The chemical problem at this site was to cover a mostly helical surface where greasy side chains lay interleaved with acids, bases, amides and histidines. The target was a hemerythrin domain-containing protein from Brevundimonas, and the binder a 69-residue minibinder with three helices. All structures and binding effects here were computed, and none were measured.

Target sequence: MSDPWTLAARQGLPPELSALCQSLPRARATDAQLSDLARFWLQMHDGFRRETAMMAAAASDLRAGRADARGFHDRALPVLAGFLQHLDGHHRIETGHYFPQFRRLDTRLQPALDLLDRDHDAIHAHLEALAATGNALHQAVRSGSPAADAALRLADTLDAAQTPLARHLDDEEDIVVPVLQRAGVG

Starting binder: LFSKDILNDEELFEKYKKWYKYHGVVVALEHKLEKNPDDTELRRLLKEAKKKYEQAKKEWQEKVKEYLE

Backbone model:
Amino acid sequence: MSDPWTLAARQGLPPELSALCQSLPRARATDAQLSDLARFWLQMHDGFRRETAMMAAAASDLRAGRADARGFHDRALPVLAGFLQHLDGHHRIETGHYFPQFRRLDTRLQPALDLLDRDHDAIHAHLEALAATGNALHQAVRSGSPAADAALRLADTLDAAQTPLARHLDDEEDIVVPVLQRAGVG
Amino acid sequence: LFSKDILNDEELFEKYKKWYKYHGVVVALEHKLEKNPDDTELRRLLKEAKKKYEQAKKEWQEKVKEYLE
């Protein structure tokens, strides 16, 4: 039986983690009360959402025939290159710097942070697939080879990443933003 | 080449950490200015932080662009 709480399967946090998060203060209703670090975190996450939306729009144009593979490449690849390192780098900083602090601040967060670390592993696999399909498209365009199949494979890889990434960003904000409101985090 | 090496480039990650740091400083100073919009010292600090942020961003972007060459 598959674990329903993997990133690929879950439609929300496990019940015990959801209950914990619902007990924490939430400041998203009024942005004026967000700490500096929470503002920074949410802005960075919104940046990731914007980048994926830009690439998704380019993939939509490709599938609709409004752009060919070269047009898709020129619109999507510069965004993808930055996105790959930006998101992976953000997760490395979280795992290496922030999550250890959060674990020490509140030991009840341990299972939630373990879930988020597993999410980062799952997302890293998506980033590797994006890098591989992006590279195949880039090489086809650079060599003047037929690129239509490579473009569609990248578009498929982008589609596959959309729901898991959105799930992760939403759940991470529910867990992390209340912690970032607490004094001494930084 | 655009490859999985972008996910393992430690030099690029160091540039990213520098950009990340100054981005956080800019966000913090902008937030403080919202609460004290006439504070001339905060405005000066923000201007300096934005300069460092833009330089760090540029250095990160230049390294990323090498993967598209």

Each candidate was built on the incumbent, the best design so far, and compared with it. All swaps were in the binder; residues in three-letter form belong to the target unless marked otherwise.

The first candidate changed leucine 7 to glutamate in helix 1, where the leucine lay against Leu84, Asp88, His124, Leu127 and Glu128. After the swap, the binder was predicted to hold the target far more loosely than the incumbent did. The glutamate hydrogen-bonded to His124 and, through its backbone, to Arg92, but sat close to Glu128. Charge repulsion and lost nonpolar contact probably outweighed the new bonds.

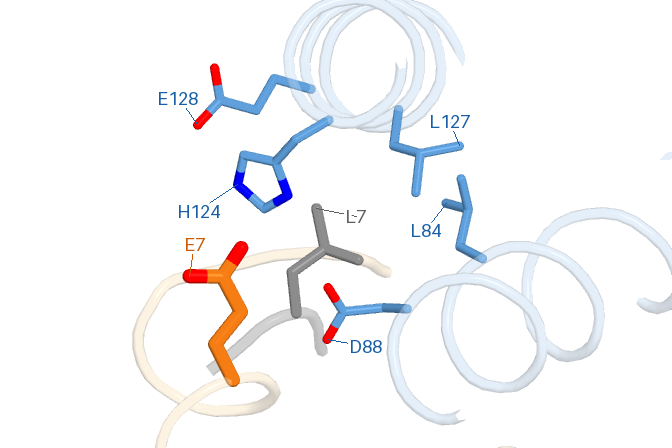
Leucine 7 to glutamate near Leu84, His124 and Glu128, with the old side chain gray, the new one orange and target residues blue. In every panel, a dashed line is a polar contact in that particular model; the text counts only contacts that most of the models share.

Next came glycine 24 to phenylalanine, tryptophan 60 to histidine and glutamate 69 to tyrosine. The glycine grazed Phe40, the tryptophan covered Gly82, Gln85 and His86 and hydrogen-bonded to Gln85, and the terminal glutamate's backbone bonded to Arg142. Engineered into the incumbent, these swaps preserved predicted binding. The phenylalanine reached Asp36, Leu37 and Phe40, the histidine touched only Gln85, and the tyrosine added a backbone bond to His138. Gains and losses may have cancelled.

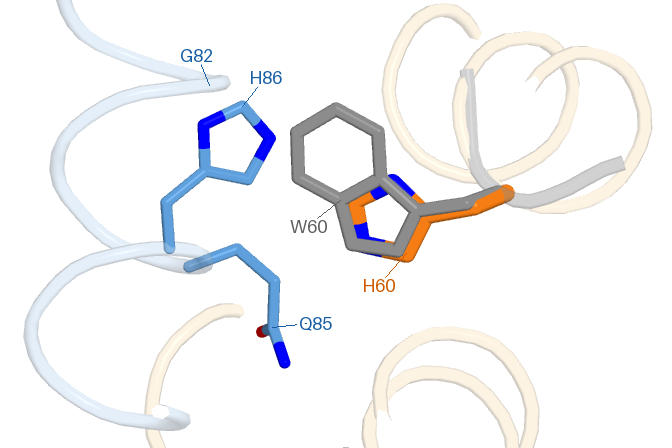
Tryptophan 60 to histidine, with Gly82, Gln85 and His86.

Phenylalanine 13 to isoleucine replaced a helix 2 ring resting on Gly89, Arg92 and Ile93. As far as predicted binding went, this was severely detrimental. Isoleucine kept only Arg92, and the salt bridge from binder Glu10 to that arginine disappeared. Glycine leaves a helix surface open, and a flat ring probably covered it better than a short, branched chain.

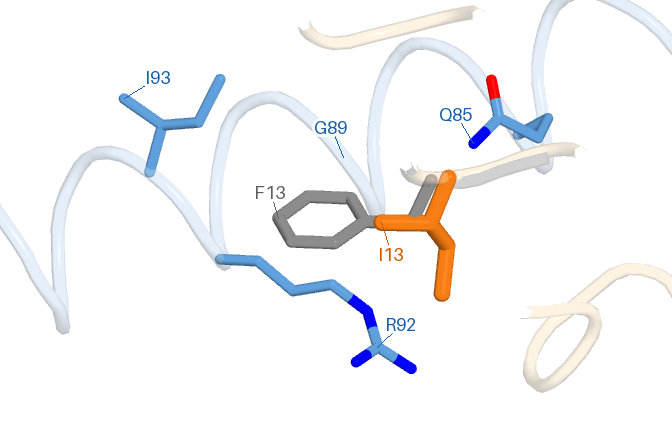
Phenylalanine 13 to isoleucine, with Gly89, Arg92 and Ile93.

Leucine 68 to tyrosine altered the end of helix 3, where the leucine met Leu77, Pro78 and Ala81 and made a backbone bond to His138. Afterward, the modelled binder held on about as tightly as the incumbent. Tyrosine lost the bond but kept the nonpolar partners, suggesting that a ring could serve here too.

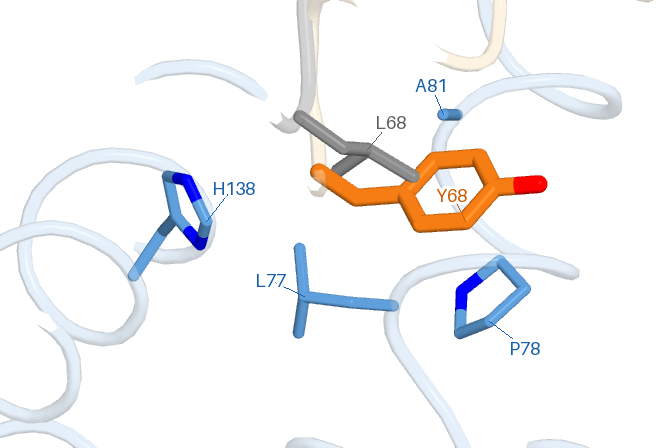
Leucine 68 to tyrosine, with Leu77, Pro78, Ala81 and His138.

Another candidate combined leucine 1 to isoleucine, tyrosine 67 to phenylalanine and leucine 68 to arginine. The first leucine brushed Asn135 and Gln139, the tyrosine brushed His138, and the other leucine covered the Leu77 patch. Together, the swaps greatly loosened computed binding. The isoleucine met Asn135 and His138, the phenylalanine had no lasting partner, and the arginine retained Ala81 and the His138 bond while losing Leu77 and Pro78. Charge on a greasy patch was a plausible cause, though it was not isolated.

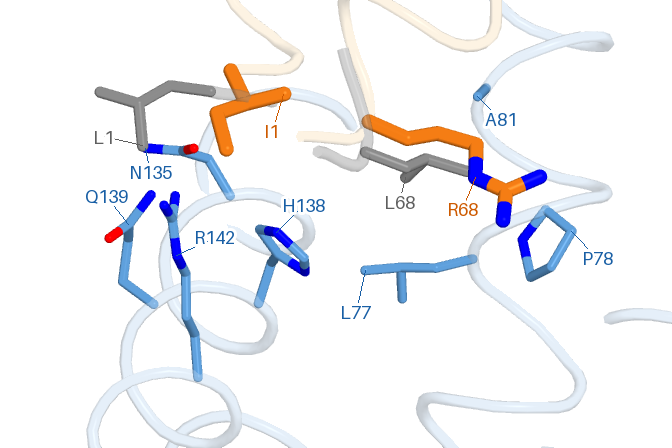
Leucine 68 to arginine and leucine 1 to isoleucine, with Leu77, Pro78, Ala81 and Asn135.

Serine 3 to leucine changed a helix 1 residue that only skimmed Ala131 and Asn135. For predicted binding the swap was beneficial, and this candidate became the incumbent. Leucine fitted against Ala81, Ala131, Gly134 and Asn135, with a backbone bond to the last, while binder Phe2 gave up Leu80, Leu84 and Gly134. The small target residues apparently left room for a larger hydrophobic group.

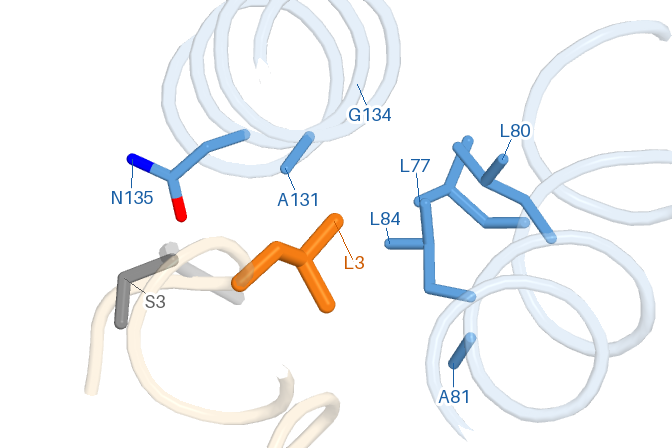
Serine 3 to leucine, with Ala81, Ala131, Gly134 and Asn135.

Histidine 23 to valine, tryptophan 60 to asparagine and glutamate 69 to glutamine replaced residues touching Phe40, the Gln85 region and Arg142, respectively. With these swaps, the binder was expected to grip about as tightly as the incumbent. Valine kept Phe40, asparagine still hydrogen-bonded to Gln85, and glutamine kept the backbone bond. These retained contacts may have sufficed.

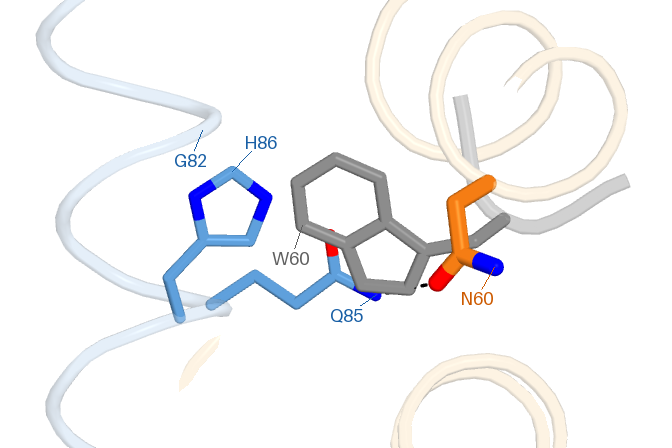
Tryptophan 60 to asparagine, with Gly82, Gln85 and His86.

Leucine 1 to glutamine, tryptophan 60 to phenylalanine and glutamate 69 to aspartate revisited residues beside Asn135, Gln85 and Arg142. Introduced into the incumbent, they loosened predicted binding. The glutamine and aspartate backbones bonded to Asn135 and Arg142, but phenylalanine touched Gln85 without a hydrogen bond, and binder Leu68 lost its bond to His138. Histidine at 60 had also lacked the Gln85 bond in a neutral candidate, so that loss alone was an incomplete explanation.

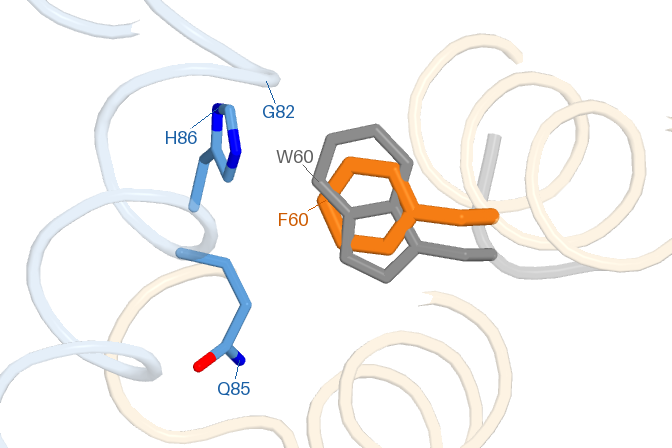
Tryptophan 60 to phenylalanine, with Gly82, Gln85 and His86.

Leucine 1 to isoleucine returned alongside lysine 17 to serine and glycine 24 to glutamine. The old residues made only glancing contact, with Asn135 and Gln139, Ile93, and Phe40, respectively. In terms of modelled binding, the set was neutral. Isoleucine and serine stayed peripheral, while glutamine lay against Phe40 and hydrogen-bonded to Tyr98. That bond may merely have repaid the cost of shedding water.

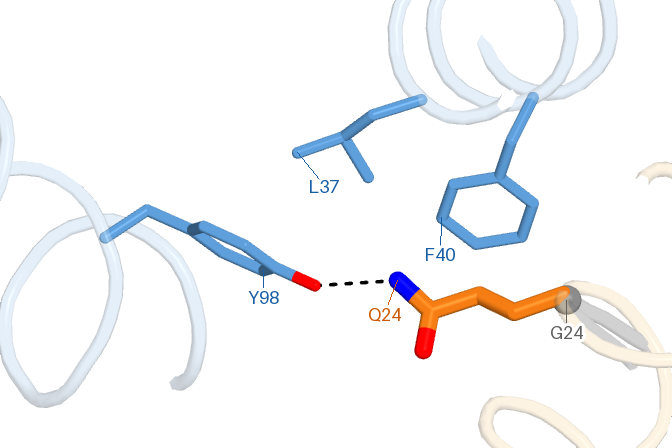
Glycine 24 to glutamine, with Leu37, Phe40 and Tyr98.

Helix 2 then received tyrosine 16 to glycine, tyrosine 20 to arginine and glutamate 34 to arginine. The first tyrosine spanned Gln85, His86, Gly89, His90 and Ile93; the second met Phe40, Met44, Ile93 and Tyr98; the glutamate paired with Arg39. After these swaps, the predicted hold was about as tight as the incumbent's. Glycine made no stable contact, the arginine at 20 kept Phe40 and Ile93 and bonded to His90, and the one at 34 faced the like charge of Arg39. The contacts did not explain this tolerance.

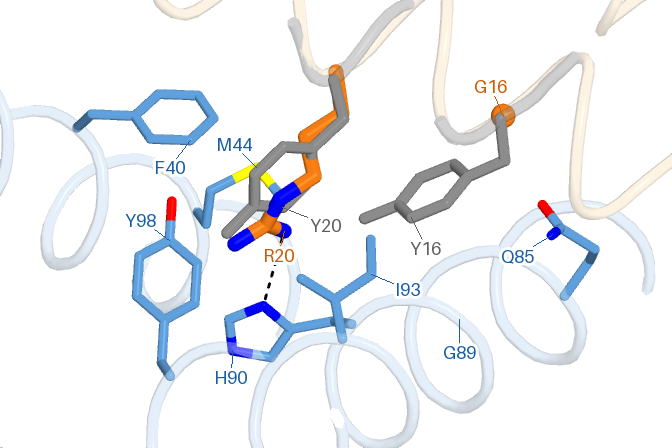
Tyrosine 20 to arginine and tyrosine 16 to glycine, with Phe40, Gln85, His90 and Ile93.

Lysine 4 to glutamate, glutamate 10 to aspartate and alanine 28 to glutamine changed a faint contact with Ala131, the Arg92 salt bridge and a contact with Asp36. Built into the incumbent, they preserved computed binding. The new glutamate met Ala131 and Ala132 and bonded to Asn135, and glutamine kept Asp36. The shorter aspartate scarcely reached Arg92, and binder Lys32 lost its bridge to Asp36. Being exposed, these ion pairs may have been worth little.

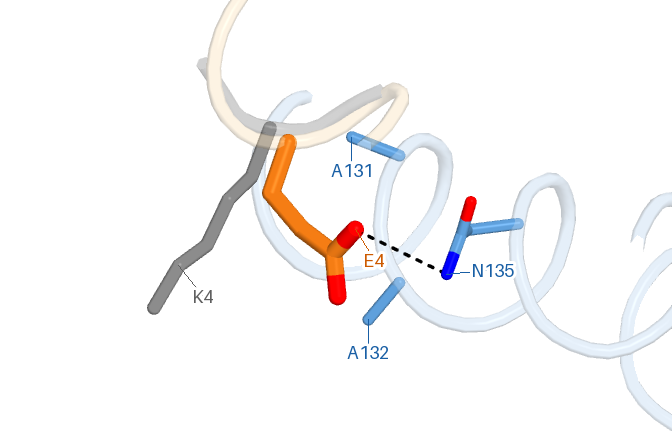
Lysine 4 to glutamate, with Ala131, Ala132 and Asn135.

The next candidate carried leucine 12 to alanine, tyrosine 20 to histidine and glutamine 61 to tryptophan. The leucine touched Gln85, the tyrosine sat among Phe40, Met44, Ile93 and Tyr98, and the glutamine, in helix 3, had no regular partner. As far as predicted binding went, the combination was beneficial, and it became the incumbent. Alanine retained Gln85, histidine kept the nonpolar neighbors and hydrogen-bonded to Tyr98, and tryptophan reached Pro78. Either the bond or the favorable pairing of ring and proline could have helped, but no swap was tested alone.

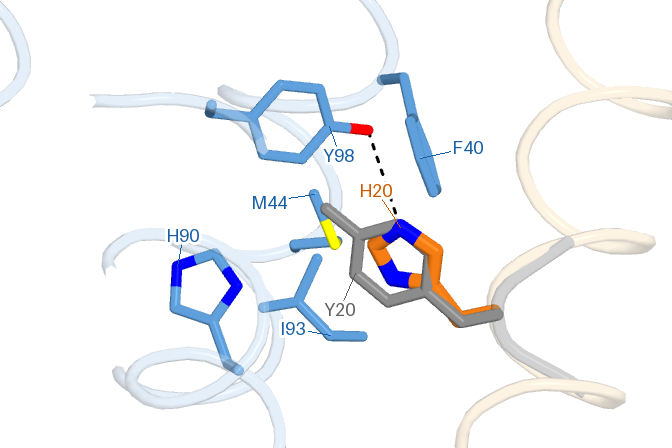
Tyrosine 20 to histidine, with Phe40, Met44, Ile93 and Tyr98.

Lysine 4 to glutamate was then tried singly, again replacing a marginal contact with Ala131. After it, the modelled binder held on about as tightly as the incumbent. Glutamate touched Ala131, Ala132 and Asn135, uncharged neighbors that probably favored neither charge.

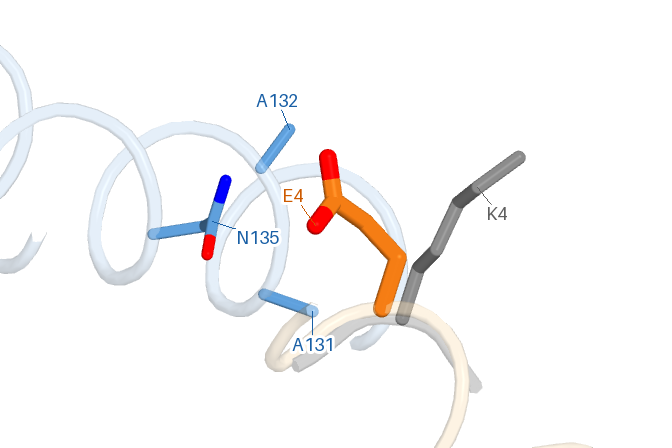
Lysine 4 to glutamate, shown beside Ala131, Ala132 and Asn135.

Leucine 3 to alanine shortened the side chain lying among Ala81, Ala131, Gly134 and Asn135. Placed in the incumbent, it loosened predicted binding. Alanine touched only Asn135 and lacked the backbone bond, and binder Phe2 picked up Leu80, Ala81 and Leu84 without making up the loss. Like serine, alanine was probably too small to fill the space.

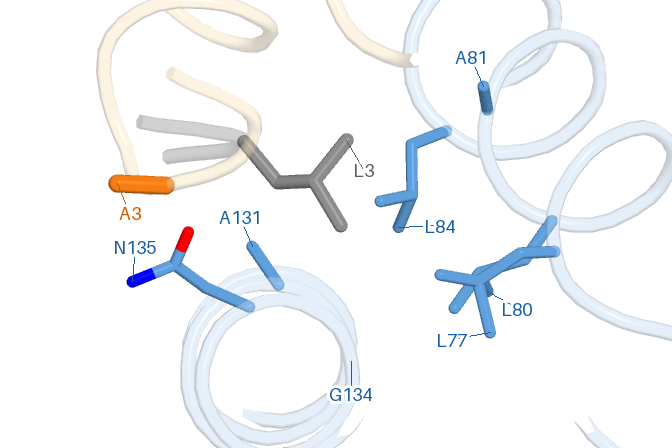
Leucine 3 to alanine, with Ala81, Ala131, Gly134 and Asn135.

Phenylalanine 2 to tyrosine altered the N-terminal loop, where the ring now touched only Asn135. For computed binding, this was neutral. Tyrosine kept that contact, and its hydroxyl apparently added nothing.

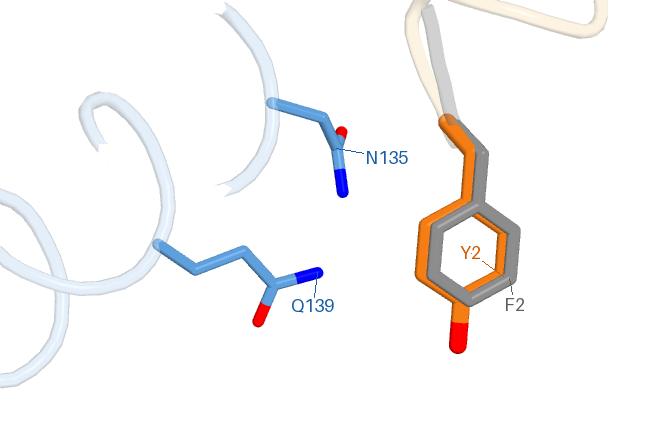
Phenylalanine 2 to tyrosine, with Asn135 and Gln139.

Leucine 1 to arginine, phenylalanine 2 to glutamine and tyrosine 16 to aspartate replaced the loop residues beside Asn135 and the ring stretching from Gln85 to Ile93. With them, the binder was predicted to hold about as tightly as the incumbent. Arginine found no steady partner, glutamine hydrogen-bonded to Asn135, and aspartate kept only Gln85. As with glycine at 16, the result suggested that the ring contributed less than its footprint implied.

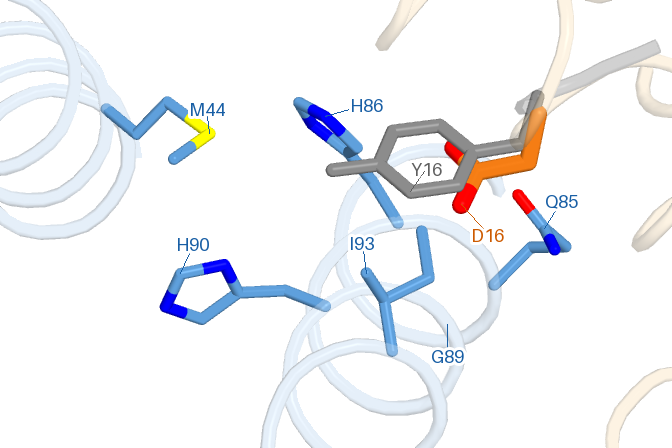
Tyrosine 16 to aspartate, with Gln85, His86, His90 and Ile93.

Leucine 7 to phenylalanine returned to the contact with Leu84, Asp88, His124, Leu127 and Glu128. Engineered into the incumbent, it preserved predicted binding. The ring kept those partners and added Ala131, while binder Ile6 lost Leu84. Given the glutamate result, nonpolar character seemed to matter more than exact shape.

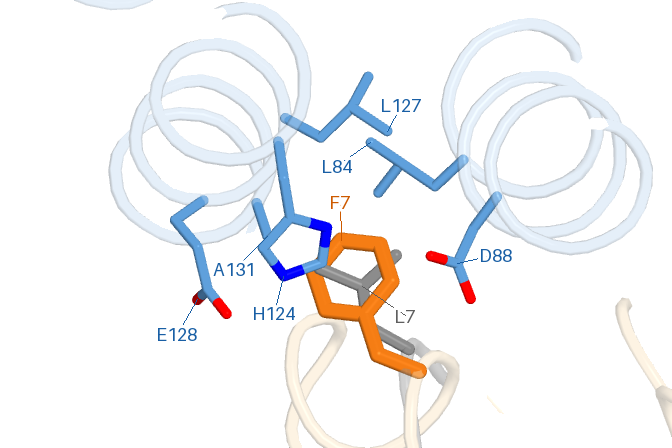
Leucine 7 to phenylalanine, with Leu84, His124, Leu127 and Ala131.

The best design overall carried serine 3 to leucine, leucine 12 to alanine, tyrosine 20 to histidine and glutamine 61 to tryptophan. It was predicted to bind better than the start, with a confidently modelled interface.

Final binder: LFLKDILNDEEAFEKYKKWHKYHGVVVALEHKLEKNPDDTELRRLLKEAKKKYEQAKKEWWEKVKEYLE

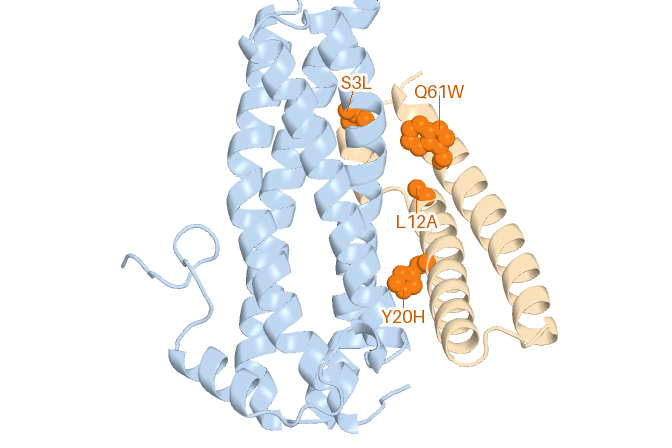
The final complex, with the target pale blue, the binder pale orange and side chains that differ from the start as orange spheres.

For this target, the predictions favored a leucine-sized hydrophobe at binder position 3 among Ala81, Ala131 and Gly134, leucine or phenylalanine at 7 against Leu84 and Leu127, and phenylalanine at 13 over Gly89 and Ile93. Leucine or tyrosine suited 68, beside Leu77 and Pro78. Histidine at 20 near Tyr98 and tryptophan at 61 against Pro78 were favored only as a set with alanine at 12. Positions 2, 4 and 16 appeared permissive, and the salt bridges looked less important than the hydrophobic anchors. The predictions argued against an acid at 7, a small residue at 3 and isoleucine at 13, and, less certainly, against arginine at 68 and phenylalanine at 60.